Mutating an antibody Fv against an anti-sigma factor antagonist

The target is an anti-sigma factor antagonist from Pseudomonadota: MAFSTIVEMNGREAWITLDGELDAGVAGEFRQAIEQVAQHKPEKLVLFASKLQFMASAGLRVLVFAKQHMGREVSIHVVGASGPVLNTLLMSGFDQSVYLQESYP

The starting Fv (chains prefixed H: and L:, each numbered sequentially) is: VH: EVQLQQSGPELVKPGASVKISCKASGYTFGDYVINWVKQSPEKSLEWIGEMLVGYDFATYNQNFKAKATLTVDQSSSTAYMQLKSLTSEDSAVYYCARSDFPKGFSDTTGMDVWGTGTTVTVSS VL: DIQMTQSPASLSASVGATVTITCRTSENVKNELAWYQQRQGKSPQLLVYAASNLADGVPSRFSGSGSGTQYSLKINSLQSEDVARYYCQHLLSIPYTFGGGTQLEIK

Structure prediction before any mutation:
Amino acid sequence: MAFSTIVEMNGREAWITLDGELDAGVAGEFRQAIEQVAQHKPEKLVLFASKLQFMASAGLRVLVFAKQHMGREVSIHVVGASGPVLNTLLMSGFDQSVYLQESYP
Amino acid sequence: EVQLQQSGPELVKPGASVKISCKASGYTFGDYVINWVKQSPEKSLEWIGEMLVGYDFATYNQNFKAKATLTVDQSSSTAYMQLKSLTSEDSAVYYCARSDFPKGFSDTTGMDVWGTGTTVTVSS
Amino acid sequence: DIQMTQSPASLSASVGATVTITCRTSENVKNELAWYQQRQGKSPQLLVYAASNLADGVPSRFSGSGSGTQYSLKINSLQSEDVARYYCQHLLSIPYTFGGGTQLEIK
């Protein structure tokens, strides 16, 4: 399954659009996107997940990395997560570390 | 040289709690995950949960969320699992086991080092 | 939860034989599958990870294969020290479930 990220800086916000299936084979790609946007020291990280079909534990672990790497001052928003991806965030308890929302802003 | 040393056997009464320790040595503790696994007397294995040590973040098998609590003390390189409200169904051997994170995003290595095991016996 | 069906539950073979243990998964686990060996009275030990990668120190007579929902552990030139219980486990998403195990004996 193809996986892609689109990285955009929008003012003081970092935007990453996630598309496809986020498994162990592509988790490094997502981590690289996080590291790229973190260099700009944004106030906010926004992850657009409406086209994200699946997220393996490897993907969740990149989210855990992102939270620590970017620091407590940077809020993380996960937008449009549904189905198995939303369930993964809820079952793991990681939903308590990010702002889950259906749309942005 | 990489080792996970677990605390000794526990003989306890129903309703009690136990806390099992898993002391790591020979590697950078915070760079790895510590998993916990139950092995029944019938030899079945059940994954209980994982502690992402460097992040102090635990995830659980839903079947064990009410039974187990995972914690970590990074200064002593020790992971802990507390089991509460024990019944005879909890009598088992419990293992801690290390797996790779976060530099292993390209491949999942499985549980490459296992602890020595801790036998918990809940008396009837 | 992803169900892991391991077969056979037990098997017996002569020294020198080739044996195959299979693990069928209820969903595609994308090769995030490990095999473990547990000798009597010992902790499990990793044999294979990511379906086909041999863990460090494991003899080359062991090999893993498969994809999708079907995976296999093969032991060539079976030796007496291979008497053990073998488990598969997926690592795709929580919970990381195990197969029921296969007891291998020498006949």

All structures and binding effects here are computed rather than measured, and may be mistaken.

1. H:F101L with L:K30D appears highly detrimental to predicted binding. In the starting design, our first template, H:Phe101 rests on target Arg61, and L:Lys30 forms a salt bridge with target Glu21 beside Asp23. The mutant cannot be placed reliably, but those two acids would plausibly repel an aspartate.

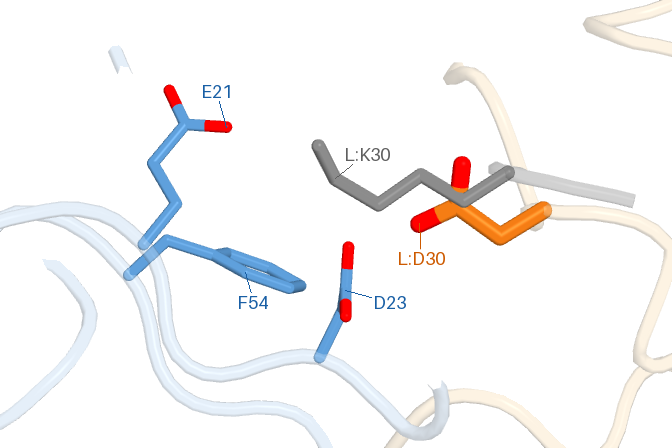
L:K30D, with the old side chain gray, the new one orange, and target Glu21, Asp23 and Phe54 blue. Throughout, dashed lines are the polar contacts of just the one model drawn; a bond that most other predictions lack is treated as absent in the text.

2. H:L52S with L:E32M is evaluated next, and badly hurts modelled binding. In the template, H:Leu52 lies against target Val64, while L:Glu32 grazes target Ala24 and Ala56. Serine may be too small and polar to cover the valine, though no dependable structure emerges to check this.

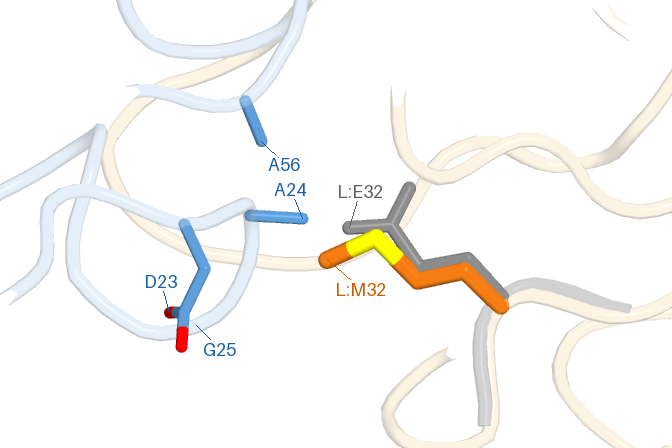
L:E32M, overlaid on the earlier pose, near target Asp23, Ala24, Gly25 and Ala56.

3. H:K103E and L:K30R are predicted to make the Fv bind better. L:Arg30 forms salt bridges with both target Glu21 and Asp23, where lysine paired only with Glu21, probably because the broad guanidinium group can span both acids. H:Glu103 turns a glancing contact with target Arg31 into a backbone hydrogen bond and also meets Phe65. Either mutation could be responsible, and both enter the template.

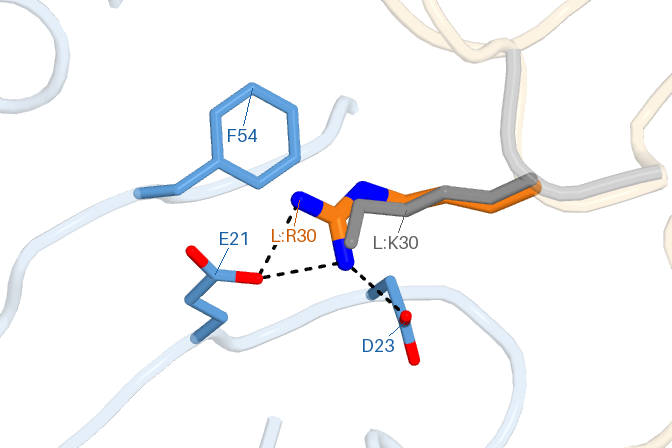
L:K30R beside target Glu21, Asp23 and Phe54.

4. The H:V33Q, L:R30L mutant is expected to associate far less readily than the template. L:Leu30 still touches target Asp23 but cannot form either salt bridge, a likely cost. H:Gln33 also loses valine's faint contact with target Arg61.

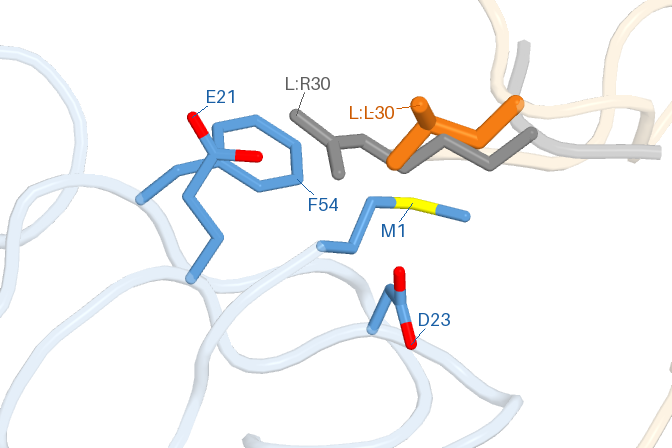
L:R30L among target Met1, Glu21, Asp23 and Phe54.

5. What H:V33T and L:L92N produce is much weaker computed binding. H:Thr33 skims target Arg61 as valine did. L:Asn92 keeps the backbone hydrogen bond to target Ser57 and the Phe54 contact but gives up Ala56, while L:Arg30 loses target Asp23. A polar amide may suit this nonpolar patch poorly.

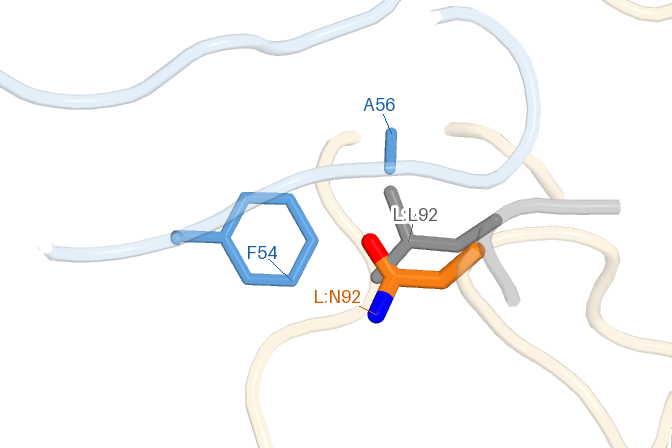
L:L92N next to target Phe54 and Ala56.

6. H:F105D with L:E32V appears detrimental to binding in the model. H:Phe105 leaned on target Arg31, whereas aspartate only brushes Ala24, Gly25 and Gly28. L:Val32 has no polar side chain to replace glutamate's hydrogen bond to the backbone of target Ala24.

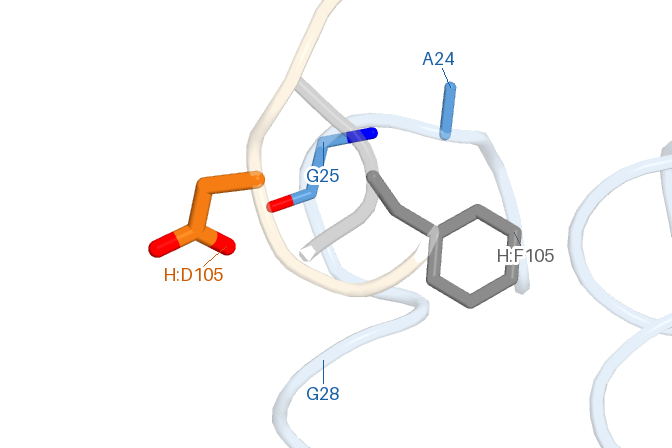
H:F105D near target Ala24, Gly25 and Gly28, with the old binder overlaid on the new pose.

7. On evaluation, H:F101P with L:L92S hurts predicted binding. H:Pro101 hardly reaches target Arg61. L:Ser92 retains the backbone bond to target Ser57 but loses Phe54 and Ala56, suggesting that side-chain packing matters here too. The salt bridge from L:Arg30 to target Asp23 also goes.

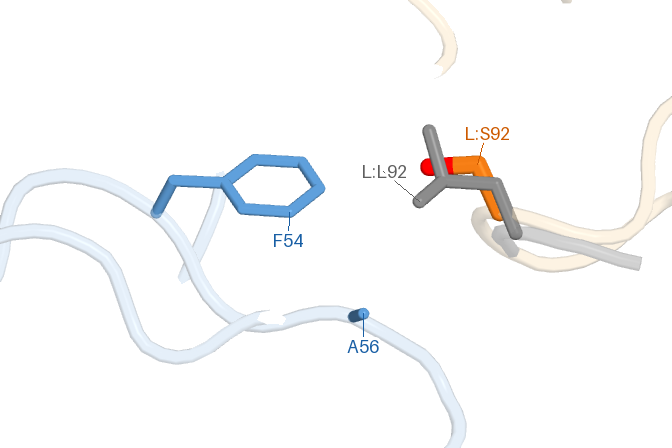
L:L92S beside target Phe54 and Ala56.

8. H:F105S and L:R30N make the Fv bind worse in the prediction. H:Ser105 leaves target Arg31, and H:Glu103 loses its backbone bond to that residue. Short, neutral L:Asn30 merely grazes target Asp23, where arginine held both acids.

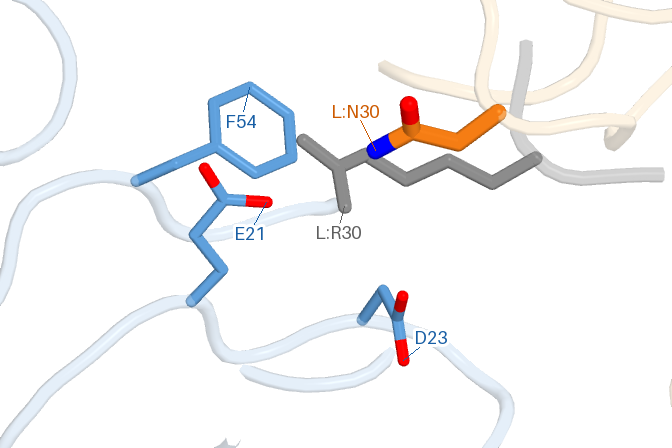
L:R30N with target Glu21, Asp23 and Phe54.

9. The H:F57L, L:L92M mutant is modelled as associating much less readily. H:Phe57 covers target Val64, Gly93 and Phe94, but leucine reaches only Val64. L:Met92 keeps target Phe54 and Ser57 while losing Ala56. Both replacements remain hydrophobic, so shape probably matters as well.

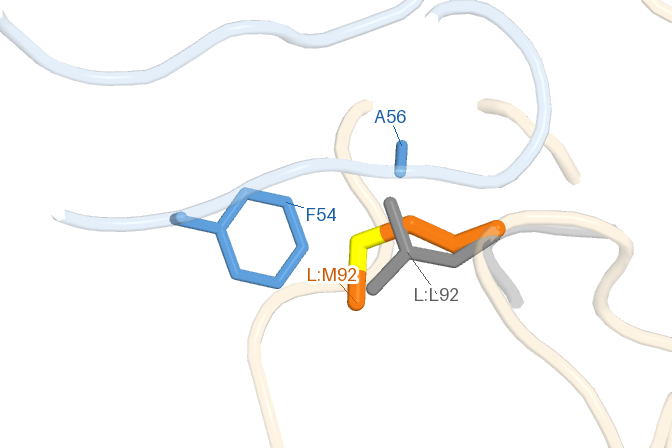
L:L92M near target Phe54 and Ala56.

10. H:F57L with L:Y96I yields far weaker predicted binding. This removes both the ring against target Val64 and Phe94 and the tyrosine that hydrogen-bonds to target Ser57. Either loss could matter, but the modelled complex is too uncertain to say.

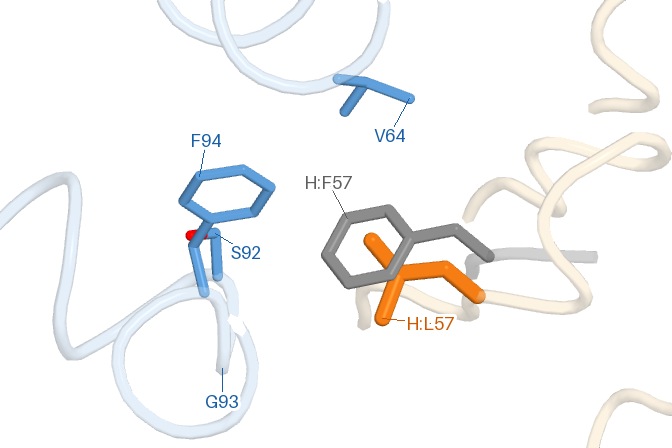
H:F57L with target Val64, Ser92, Gly93 and Phe94.

11. H:P102G with L:S93I appears beneficial to computed binding. L:Ser93 only skimmed target Ser57, whereas isoleucine settles onto nonpolar Phe54 and Ala56, and L:Leu92 gains a further backbone hydrogen bond to target Ser57. Neither H:Pro102 nor H:Gly102 makes lasting target contact, so any contribution there may come through loop flexibility. Both mutations join the template.

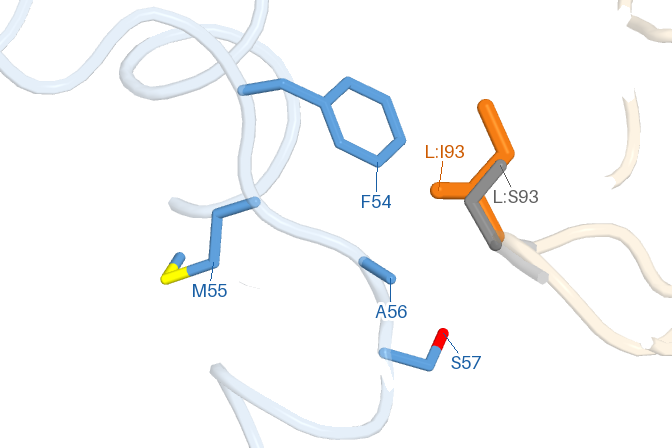
L:S93I alongside target Phe54, Met55, Ala56 and Ser57.

12. L:R30Y with L:I93R, when evaluated, hurts modelled binding. L:Tyr30 stays against the target's acidic patch and hydrogen-bonds to Glu21, but lacks the charge for salt bridges. L:Arg93 abandons target Phe54 and Ala56 for marginal contact with Ser57 and Thr88.

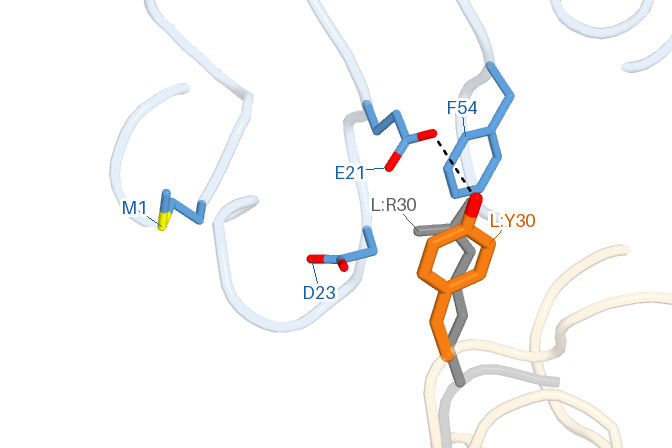
L:R30Y among target Met1, Glu21, Asp23 and Phe54.

13. H:L52F and H:F101L are expected to make the Fv bind better. The larger H:Phe52 reaches target Arg61 as well as Val64, and H:Leu101 maintains contact with that arginine. H:Tyr55 trades target Phe65 for Lys67 and hydrogen bonds with Gln68 and Ser97. These gains seem to outweigh losing the H:Glu50 salt bridge to target Arg61 and the H:Phe105 contact with target Arg31. Both mutations enter the template, which hints that L:K30D was the main problem in mutant 1.

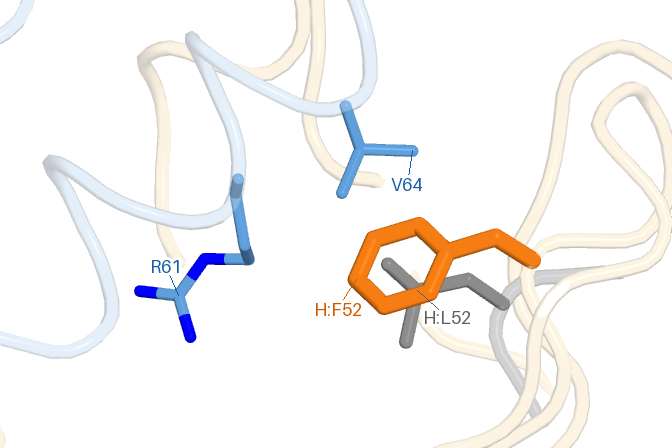
H:L52F beside target Arg61 and Val64.

14. The H:S106W, L:E32V mutant is predicted to associate far less readily. H:Ser106 fits against target Ala27 and hydrogen-bonds to Arg31; tryptophan, perhaps too bulky, only brushes Ala24. L:Val32 forfeits the salt bridge that glutamate now makes with target Arg61, although H:Glu50 regains its own.

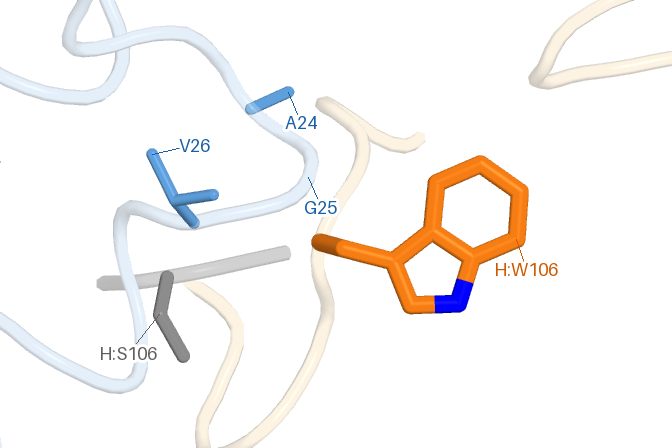
H:S106W near target Ala24, Gly25 and Val26, with the old binder overlaid on the new pose.

15. What H:G104M and L:E32F give is much weaker modelled binding. H:Met104 presses on target Arg61, where glycine made only light contacts nearby. L:Phe32 lies against target Asp23 and Ala24 but cannot bridge to Arg61. The binder shifts, possibly from the added bulk, separating H:Phe52 from target Val64 and H:Tyr55 from target Lys67.

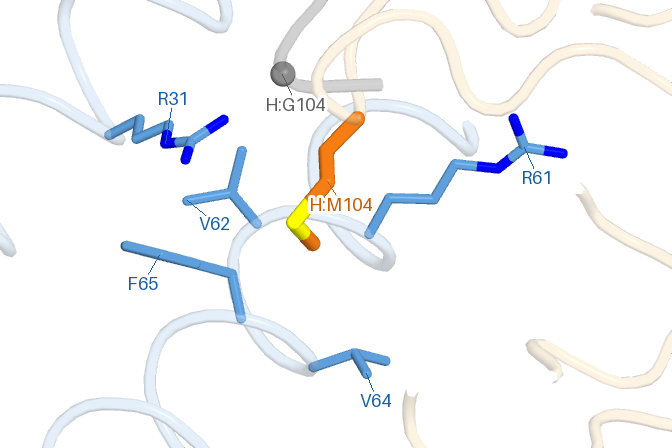
H:G104M with target Arg31, Arg61, Val62, Val64 and Phe65, the old binder overlaid on the new pose.

16. H:G54K with L:I93T appears detrimental to predicted binding. H:Gly54 sat at the edge of target Gln68, and lysine finds no stable partner. L:Thr93 contacts target Phe54, which isoleucine only grazes in this template. The cost may be indirect, since H:Tyr55 loses its hydrogen bonds to target Gln68 and Ser97.

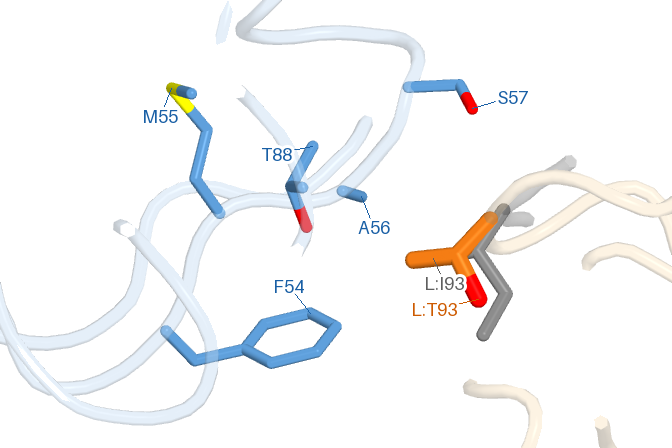
L:I93T near target Phe54, Met55, Ala56, Ser57 and Thr88.

17. Evaluating H:G54L with H:G104Y shows that the pair hurts computed binding. H:Leu54 gains packing against target Gln68, while H:Tyr104 scarcely reaches target Arg31. Meanwhile H:Leu101, H:Phe105 and H:Ser106 lose target Arg61, Phe65 and Ala27 respectively, so their loop may need its glycine to sit properly.

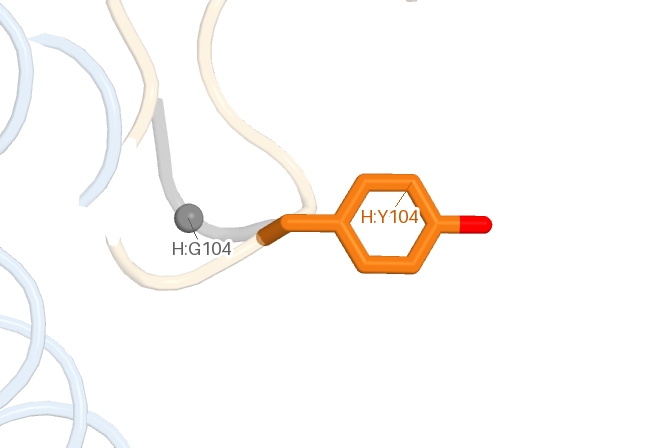
H:G104Y, with the old binder overlaid on the new pose and no target residue close enough to draw.

18. H:F52W and H:Y55F are predicted to make the Fv bind worse. H:Trp52 touches the same target Arg61 and Val64 as phenylalanine, but H:Phe57 loses that valine. H:Phe55 keeps only packing with target Val64 and Gln68, dropping Lys67, Phe94, Ser97 and the hydrogen bonds. The tyrosine hydroxyl plausibly anchors the ring.

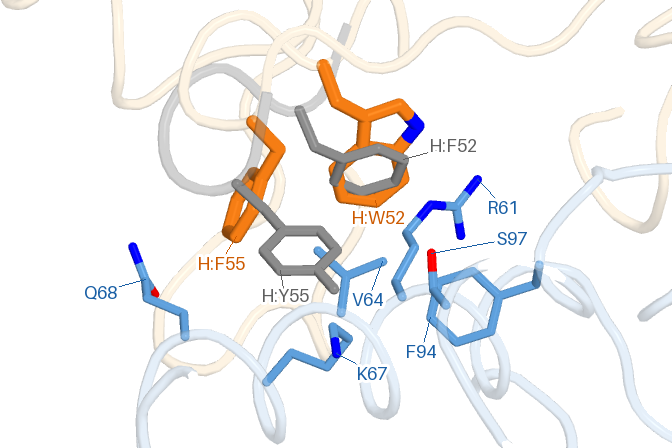
H:Y55F and H:F52W with target Arg61, Val64, Lys67, Gln68, Phe94 and Ser97.

The best design is mutant 13, carrying H:L52F, H:F101L, H:P102G, H:K103E, L:K30R and L:S93I. Its interface is confidently modelled, and it is predicted to bind far better than the start: VH: EVQLQQSGPELVKPGASVKISCKASGYTFGDYVINWVKQSPEKSLEWIGEMFVGYDFATYNQNFKAKATLTVDQSSSTAYMQLKSLTSEDSAVYYCARSDLGEGFSDTTGMDVWGTGTTVTVSS VL: DIQMTQSPASLSASVGATVTITCRTSENVRNELAWYQQRQGKSPQLLVYAASNLADGVPSRFSGSGSGTQYSLKINSLQSEDVARYYCQHLLIIPYTFGGGTQLEIK

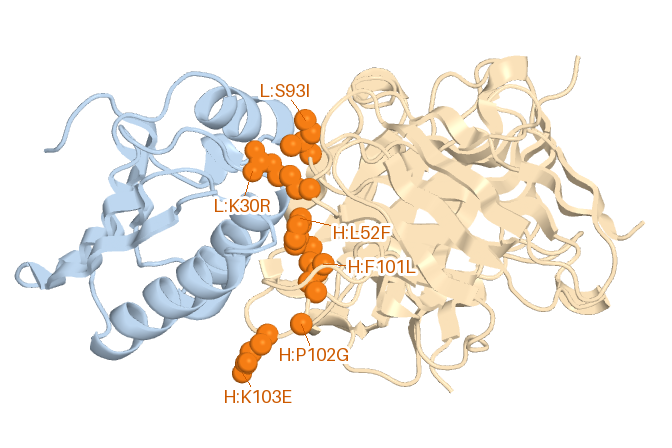
The final complex, with the target pale blue, the binder pale orange and the mutated side chains as orange spheres.

Since the mutations came in pairs, single-position preferences are inferences. The predictions favor a positive charge, L:Arg30, at target Glu21 and Asp23, and a negative one, L:Glu32, near target Arg61. They favor branched hydrophobic L:Leu92 and L:Ile93 by target Phe54 and Ala56, with L:Tyr96 hydrogen-bonding to target Ser57. Around target Val64 they prefer aromatic H:Phe52, H:Tyr55 and H:Phe57, tyrosine hydroxyl included. Against the target's helices, they favor hydrophobic H:Leu101 and H:Phe105 alongside small H:Gly104 and H:Ser106. They disfavor removing either light-chain charge, putting polar residues on the nonpolar patches, and adding bulk at H:Gly54, H:Gly104 or H:Ser106.